# Nanobody mutations at the surface of a rhodanese domain

The target, a rhodanese domain-containing protein, posed a problem of mixed chemistry. At the binding site, hydrophobic side chains from a helix and nearby strands lay among acidic and other polar groups. A binder had to cover the greasy surface without stripping water from charges it could not pair.

Target sequence: MARLNFITLEKLMEMKENEDDFTLIEVLSEDAYNEEHIPGAINIPADEIEDRAESELDKDKVIVVYCANYHCEASTKAGNVLTDMGFEYVLDYKAGKKAWKEADLEME

Starting nanobody (VHH): QLQLVESGGGLVQAGGSLRLSCTASGSAKVMGWFRQGPGKEREFVAVILVTVGVTYYVDSVKGRFTISRDNAKNTLYLQMNSLKSEDTAVYYCAAGETPKVKRYDYWGKGTRVTVSS

In silico complex, binder last:
Amino acid sequence: MARLNFITLEKLMEMKENEDDFTLIEVLSEDAYNEEHIPGAINIPADEIEDRAESELDKDKVIVVYCANYHCEASTKAGNVLTDMGFEYVLDYKAGKKAWKEADLEME
Amino acid sequence: QLQLVESGGGLVQAGGSLRLSCTASGSAKVMGWFRQGPGKEREFVAVILVTVGVTYYVDSVKGRFTISRDNAKNTLYLQMNSLKSEDTAVYYCAAGETPKVKRYDYWGKGTRVTVSS
Repeated sequence: MARLNFITLEKLMEMKENEDDFTLIEVLSEDAYNEEHIPGAINIPADEIEDRAESELDKDKVIVVYCANYHCEASTKAGNVLTDMGFEYVLDYKAGKKAWKEADLEME
Repeated sequence: QLQLVESGGGLVQAGGSLRLSCTASGSAKVMGWFRQGPGKEREFVAVILVTVGVTYYVDSVKGRFTISRDNAKNTLYLQMNSLKSEDTAVYYCAAGETPKVKRYDYWGKGTRVTVSS
């Protein structure tokens, strides 16, 4: 049984620096994503994950989900849905967009 | 080409422990252990996503086996505790350039583990 794993800001930075082949998903609203998001992220709102994941995502890749901040439950819920659908390597970047911004990291 | 060399296999009594090693000639993005028992198909045992250090295990070995990696030595380990006769198999080290489900580009020749009752 696959289990949802959490990663830190440092680990997400390392994945990007190492050019790991992964899909990064902001699970907030389209408006929040369009305002600004972590570079390379795509947007699938959490309540749309179940309907869109099979056609839009590659089950062979690592999936990293994130939402607004550490207290946001949307990324964990989306990650659990993905795991239930058969995505085996799902990681939850729990600190979210807020921590990324506060660390003065690049935004898009 | 990435080369993988396993070691540490042997004969051990049930309840015992073994530590397998796999030395890689270079870096990989994912590394794991598979095994093939007598008359069986090769099966997944454990994997580590190298950058983040996240690990996954087949249910039958959870709590008994631990995968780990020494980044400086490009060496993957499998600590096997509380061994059972059903753990008898040839154990293979596998590695890939991308972390893909059930896809590994490079394989070692294997090391035999025999668990006697």

All structures and binding outcomes here came from computed models of the complex, and none was measured. Residues are numbered sequentially along each chain, without an antibody numbering scheme.

In the starting model, binder Thr51 lay against target Glu14, Met15 and Asp20 and hydrogen-bonded to Asn18 and Asp20. Binder Val52 covered target Ile7 and Met15, while binder Val54 met target Asn5 and Leu91. The binder's Val47, Leu49, Tyr56 and Val101 gathered around target Tyr89, and its Lys29 and Lys100 formed salt bridges with target Asp20 and Asp58, respectively.

## The CDR2 loop across helix and strands

The predicted outcome of T51Y+V52T was a large loss of binding relative to the starting design. The mutant could not be placed reliably on the target, so its new contacts were unknown. Tyrosine may have crowded the hydrogen-bonding site at target Asn18 and Asp20, or threonine may have been too polar beside Ile7 and Met15.

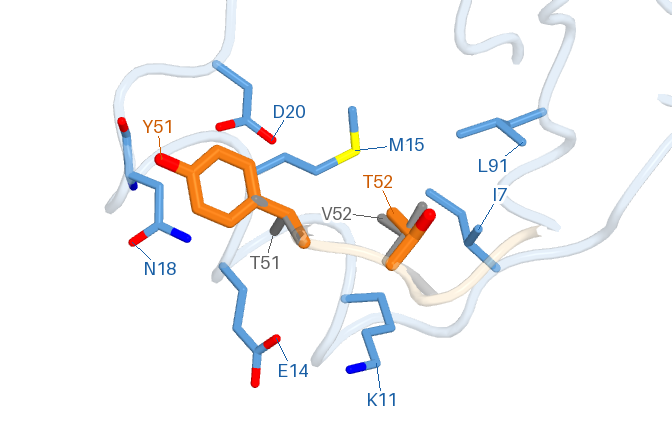
T51Y+V52T laid onto the earlier pose near target Ile7, Met15, Asn18 and Asp20, with old side chains gray, new ones orange and target residues blue. Only one of the repeated predictions is pictured each time, with dashes for its possible hydrogen bonds; the text counts only contacts that most of the models share.

Modelled binding after V54I improved. Isoleucine met the same target residues as valine, Asn5 and Leu91, and its extra carbon plausibly filled the space more fully. Elsewhere, binder Leu49 moved from target Tyr89 to Val62, binder Lys29 settled against target Asp20, and binder Thr98 gained a hydrogen bond to the backbone of target Asp60. Binder Val47 and Val52 eased away from target Tyr89 and Ile7, respectively. This mutant became the best design so far, and V54I was carried forward.

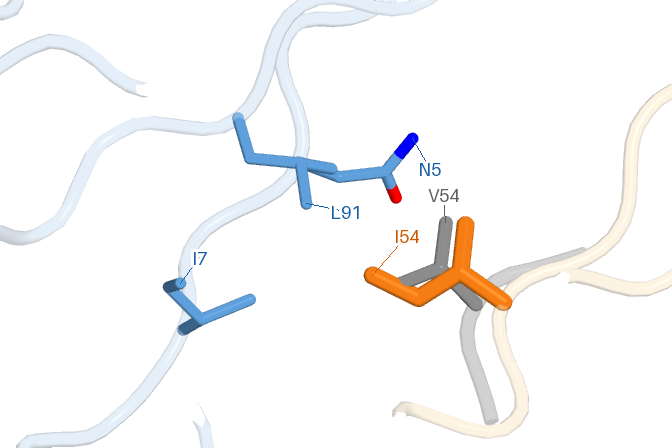
V54I beside target Asn5, Ile7 and Leu91.

Per the model, I54T+Y56F probably impaired recognition severely. No dependable arrangement of the complex emerged. Threonine would have offered target Leu91 less hydrocarbon than isoleucine did, while phenylalanine kept a ring for target Tyr89 but lacked the hydroxyl. Either change could have been responsible, and neither was kept.

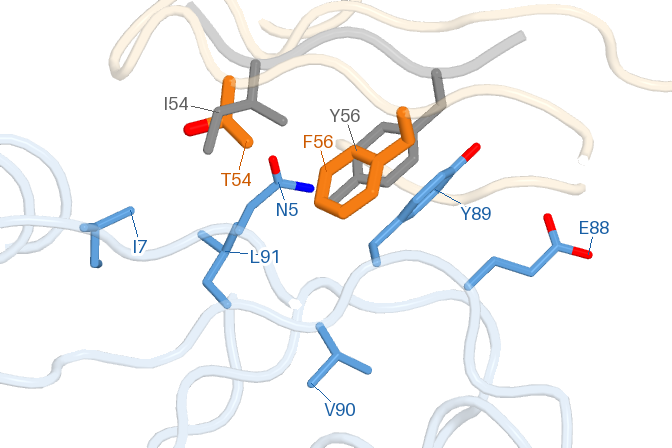
I54T+Y56F with target Asn5, Tyr89 and Leu91.

Introducing T51N+V52T sharply decreased predicted affinity and left the binding geometry unresolved. In the best design so far, binder Thr51 also made a backbone hydrogen bond to target Lys11, and binder Val52 rested on target Lys11 and Met15. Asparagine can hydrogen-bond, but with a different reach from threonine. V52T had now appeared in two losing mutants, though never alone.

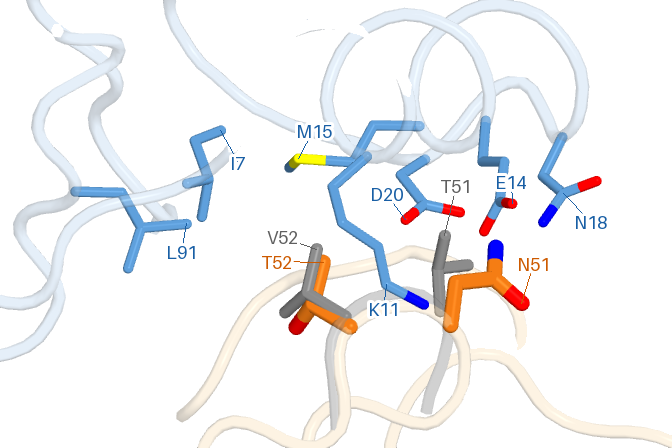
T51N+V52T laid onto the earlier pose near target Lys11, Met15, Asn18 and Asp20.

## The acidic rim

Under T51S+K100R, computed affinity went down steeply. Both mutations were conservative, yet the model found no convincing placement. Serine kept the hydroxyl but lacked the methyl group that may have helped seat threonine against target Glu14 and Met15. Arginine kept the charge of binder Lys100, by then paired with target Asp60, but changed its shape. Their effects could not be separated.

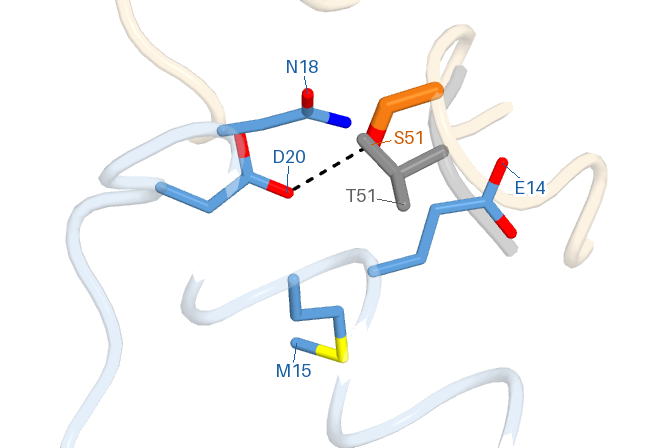
T51S among target Glu14, Met15, Asn18 and Asp20.

Relative to the best design so far, K29V+Y56I greatly reduced predicted binding, with no trustworthy structure to inspect. Binder Lys29 had leaned on target Asp20 and hydrogen-bonded to the backbone of Asn18 and Glu19, bonds that a valine side chain cannot make. Isoleucine also removed the aromatic face that binder Tyr56 had presented to target Tyr89. Both losses may have contributed.

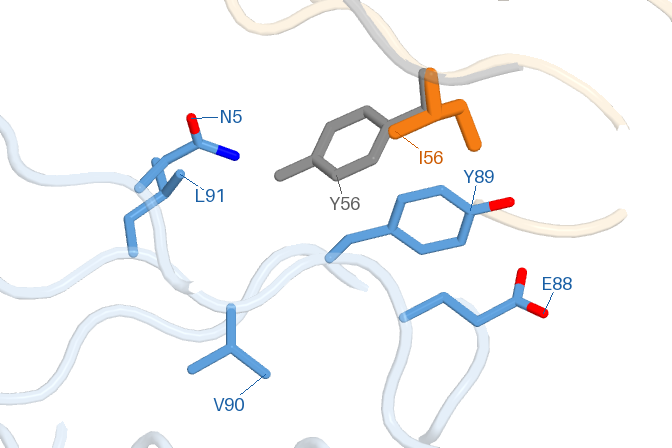
Y56I laid onto the earlier pose near target Glu88, Tyr89 and Val90.

## The hydrophobic centre and the helix face

The predicted outcome of L49I was a large loss of binding. Binder Leu49 had sat against target Val62, whereas the mutant had no well-defined position on the target. Because the two side chains are isomers, shape was the likely cause: isoleucine branches closer to the backbone and fills space differently.

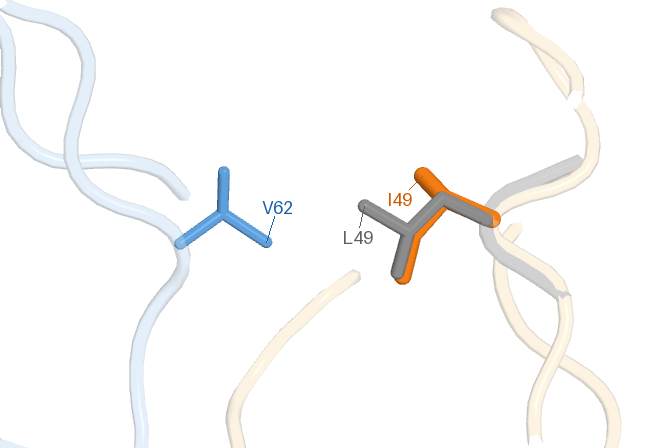
L49I laid onto the earlier pose beside target Val62.

Modelled binding after I54R deteriorated badly, and the docking became uncertain. A long, charged side chain replaced the compact one that had covered target Asn5 and Leu91. Although the target was acidic overall, this spot probably offered arginine little in return for the water it would lose.

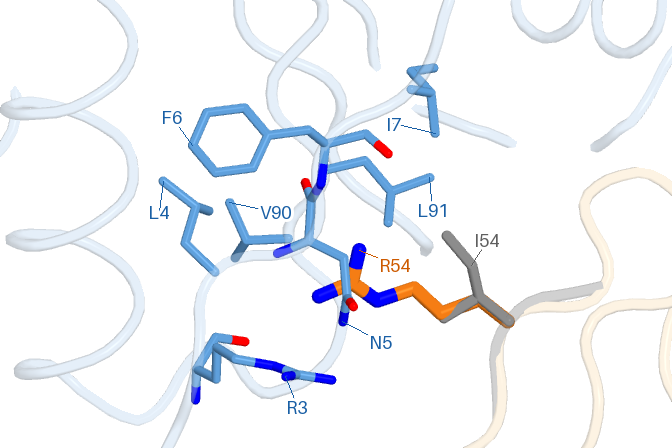
I54R laid onto the earlier pose near target Arg3, Asn5, Ile7 and Leu91.

Per the model, Y56D+R103L probably did serious harm to recognition. The new contacts could not be assigned. Binder Tyr56 had lain against target Tyr89, while binder Arg103 had only grazed target Asp60. That made the exchange of a ring for a small acid the likelier cause, although the pair did not prove it.

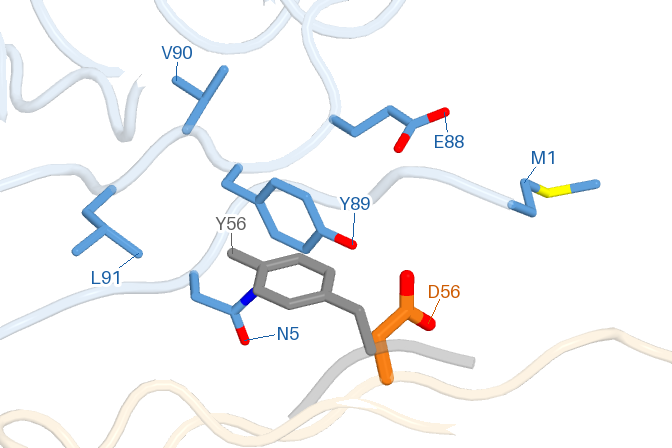
Y56D with target Glu88, Tyr89 and Leu91.

Introducing T51R+V52E greatly decreased expected affinity, and no credible complex resulted. Arginine was probably too long to reproduce threonine's close hydrogen bonds to target Asn18 and Asp20, despite its complementary charge. Glutamate would have brought a carboxylate to the nonpolar side chain of target Met15.

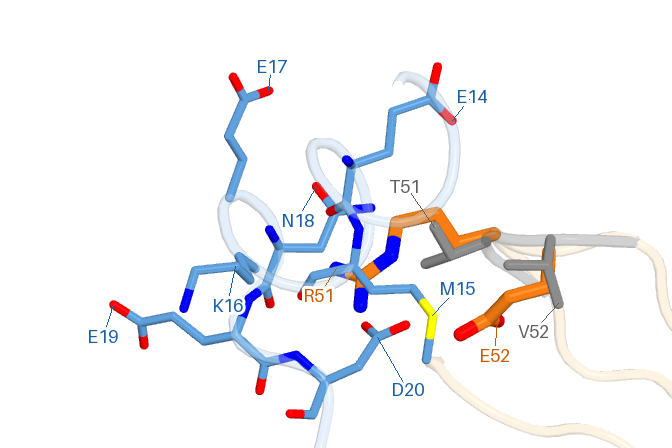
T51R+V52E laid onto the earlier pose near target Glu14, Met15, Asn18 and Asp20.

Under V52A, predicted affinity fell a long way. Valine had pressed against target Lys11 and Met15, whereas alanine only brushed them and Leu91. The binder shifted, and its Thr98 lost both its contact with target Asp21 and its hydrogen bond to the Asp60 backbone. This single mutation suggested that bulk at position 52 helped align other parts of the interface.

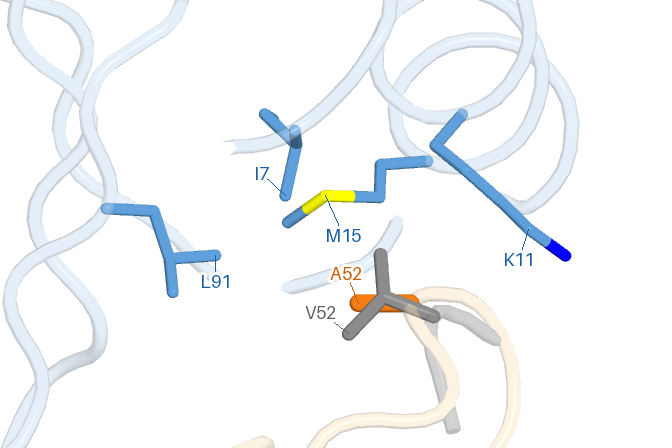
V52A beside target Ile7, Lys11, Met15 and Leu91.

## CDR3 and the surface around target Val62

Compared with the best design so far, P99Y strongly reduced modelled binding. Binder Pro99 had nestled against target Tyr89, and the mutant could not be positioned with any certainty. Tyrosine may have been too large for the space, and removing proline may also have loosened the loop.

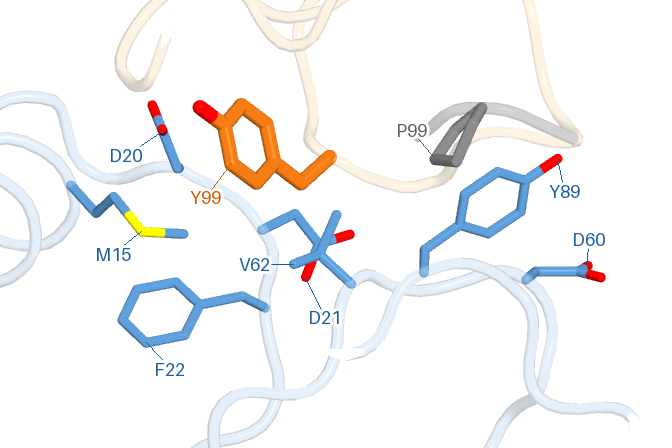
P99Y laid onto the earlier pose near target Asp21, Val62 and Tyr89.

The computed outcome of T98V was a large loss of binding. Valine still touched target Asp21, but threonine's contact with target Lys61 and its hydrogen bond to the Asp60 backbone disappeared. The two residues are nearly the same shape, so the result pointed to the hydroxyl as useful beside these polar loops.

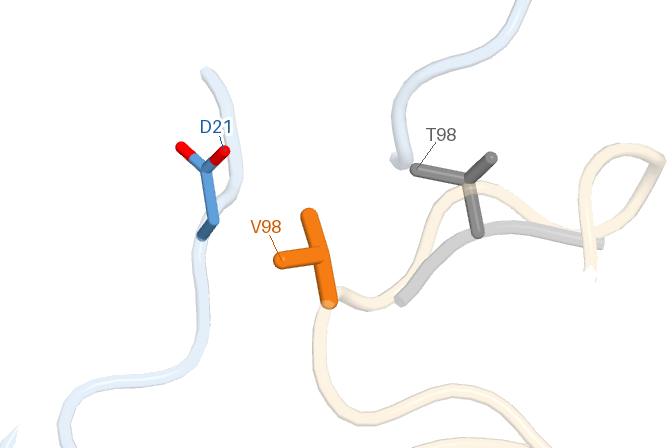
T98V beside target Asp21, with the old binder laid onto the new pose.

Predicted binding after L49V deteriorated sharply, leaving no reliable bound geometry. The shorter side chain may have failed to reach target Val62. Like isoleucine, valine branches next to the backbone, consistent with a preference for leucine's shape.

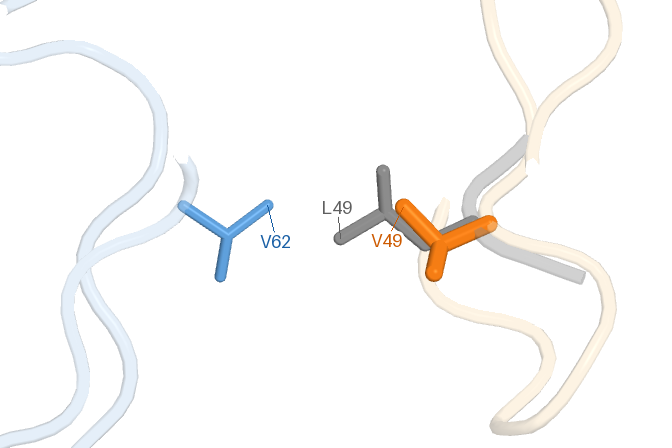
L49V laid onto the earlier pose beside target Val62.

Per the model, V101S+R103E probably enhanced recognition. Binder position 101 had no persistent target contact before or after, and glutamate gave up the faint contact between binder Arg103 and target Asp60. The contacts therefore did not explain the gain, and neither mutation could be credited alone. An effect on CDR3 conformation was one possibility. Both mutations joined V54I in the best design so far.

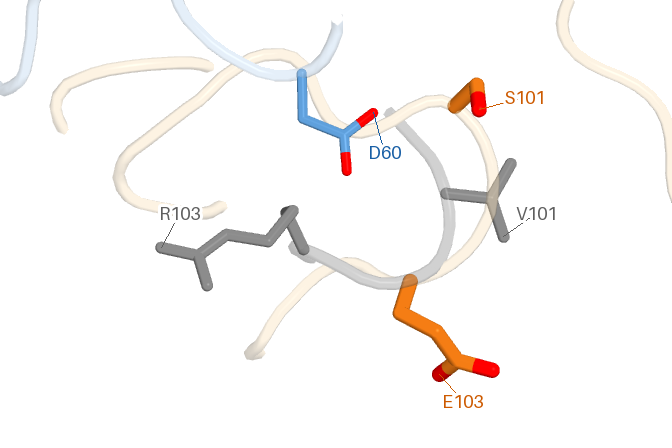
V101S+R103E near target Asp60, with the old binder laid onto the new pose.

Introducing L49F into this updated binder greatly decreased its predicted affinity. Leucine had still rested on target Val62, but with phenylalanine the model settled on no clear binding mode. The rigid ring probably fitted poorly, again suggesting that hydrophobicity alone was insufficient here.

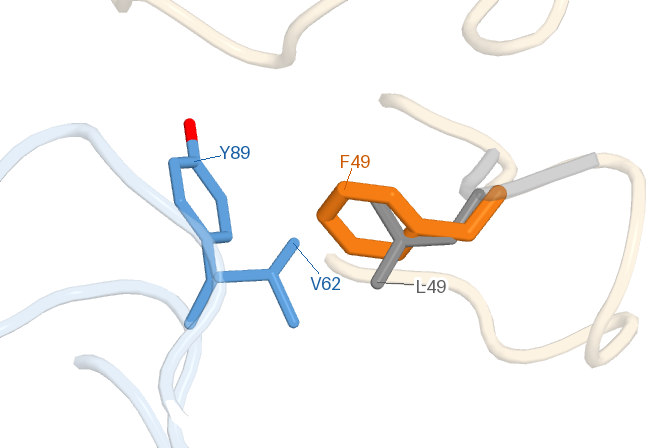
L49F with target Val62 and Tyr89.

## CDR2 and its supporting strand

Under T51H+I54Q, modelled affinity dropped steeply. Histidine touched target Asn18 and Asp20 and kept a hydrogen bond to Asp20. However, it lost the bonds to target Lys11 and Asn18 and the packing against Glu14 and Met15. Glutamine still met target Asn5 and Leu91, though its amide was presumably a poorer partner for leucine. Binder Lys29 also traded its salt bridge with target Asp20 for a hydrogen bond to the Glu19 backbone.

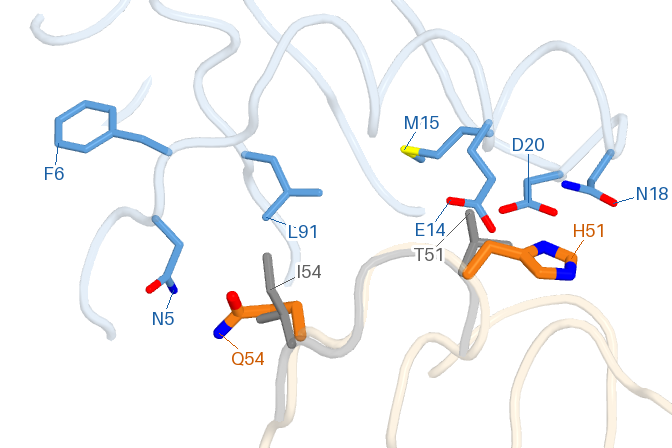
T51H+I54Q with target Asn5, Met15, Asn18, Asp20 and Leu91.

Relative to the best design so far, T51Q+I54L reduced predicted binding by a wide margin, and its placement was doubtful. Glutamine may have overshot threonine's partners, target Asn18 and Asp20, while leucine changed the branching next to target Leu91. The pair left open whether leucine alone would have been tolerated.

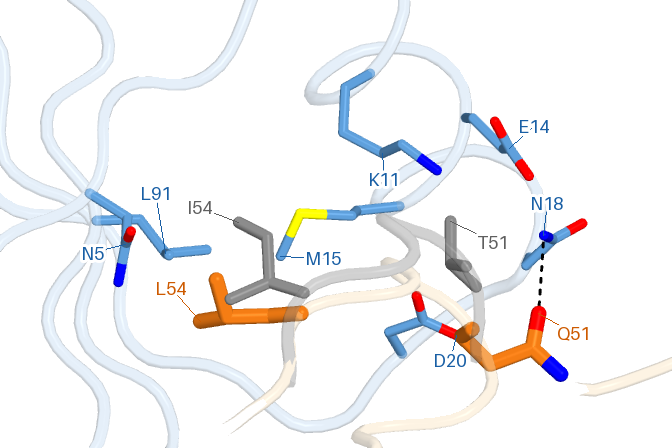
T51Q+I54L with target Asn5, Lys11, Asn18, Asp20 and Leu91.

The predicted outcome of V47A was a large loss of binding. Valine had only skimmed target Tyr89, and alanine made no lasting contact. So small a change did not account for the loss, though valine may have supported neighbouring binder side chains. Val47 was retained.

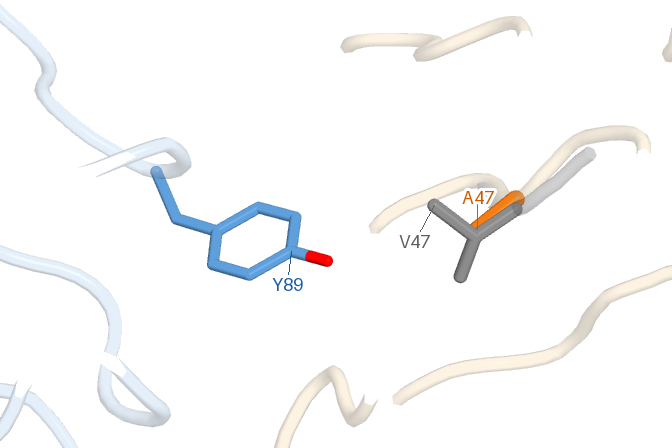
V47A beside target Tyr89.

## The interface as a whole

The best design overall carried V54I+V101S+R103E. Its predicted binding was far better than that of the start, and its interface was modelled with moderate confidence.

Final sequence: QLQLVESGGGLVQAGGSLRLSCTASGSAKVMGWFRQGPGKEREFVAVILVTVGITYYVDSVKGRFTISRDNAKNTLYLQMNSLKSEDTAVYYCAAGETPKSKEYDYWGKGTRVTVSS

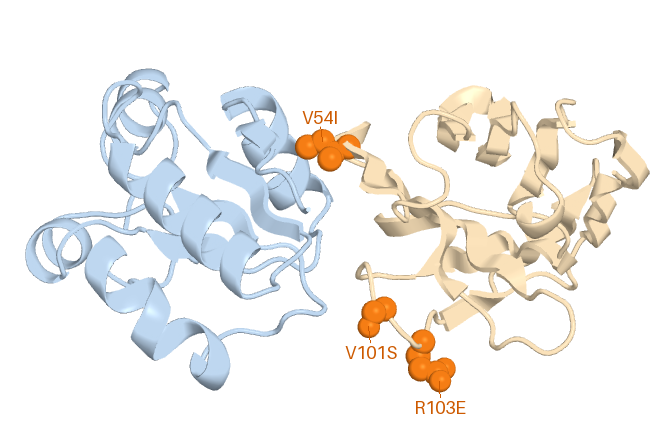
The whole final complex, with the target pale blue, the binder pale orange and the side chains of V54I+V101S+R103E as orange spheres.

The predictions favored a closely fitted hydrophobic centre. On the binder, this meant leucine at 49 for target Val62, valine at 52 for target Lys11 and Met15, isoleucine at 54 for target Asn5 and Leu91, and proline at 99 for target Val62 and Tyr89, with valine kept at 47. Single mutations supported each choice.

Around that centre, they favored a small hydroxyl-bearing residue, binder Thr98, beside target Asp21. They also favored keeping binder Thr51 to hydrogen-bond with target Asn18 and Asp20, binder Lys29 to pair with target Asp20, and binder Tyr56 against target Tyr89, although those three were changed only in double mutants. Binder Ser101 and Glu103 were preferred as a pair, without steady contacts of their own.

The changes to avoid, by these predictions, were shrinking or reshaping the side chain at 49, trimming 47 or 52 to alanine, placing arginine at 54, adding aromatic rings at 49 or 99, and removing the hydroxyl at 98.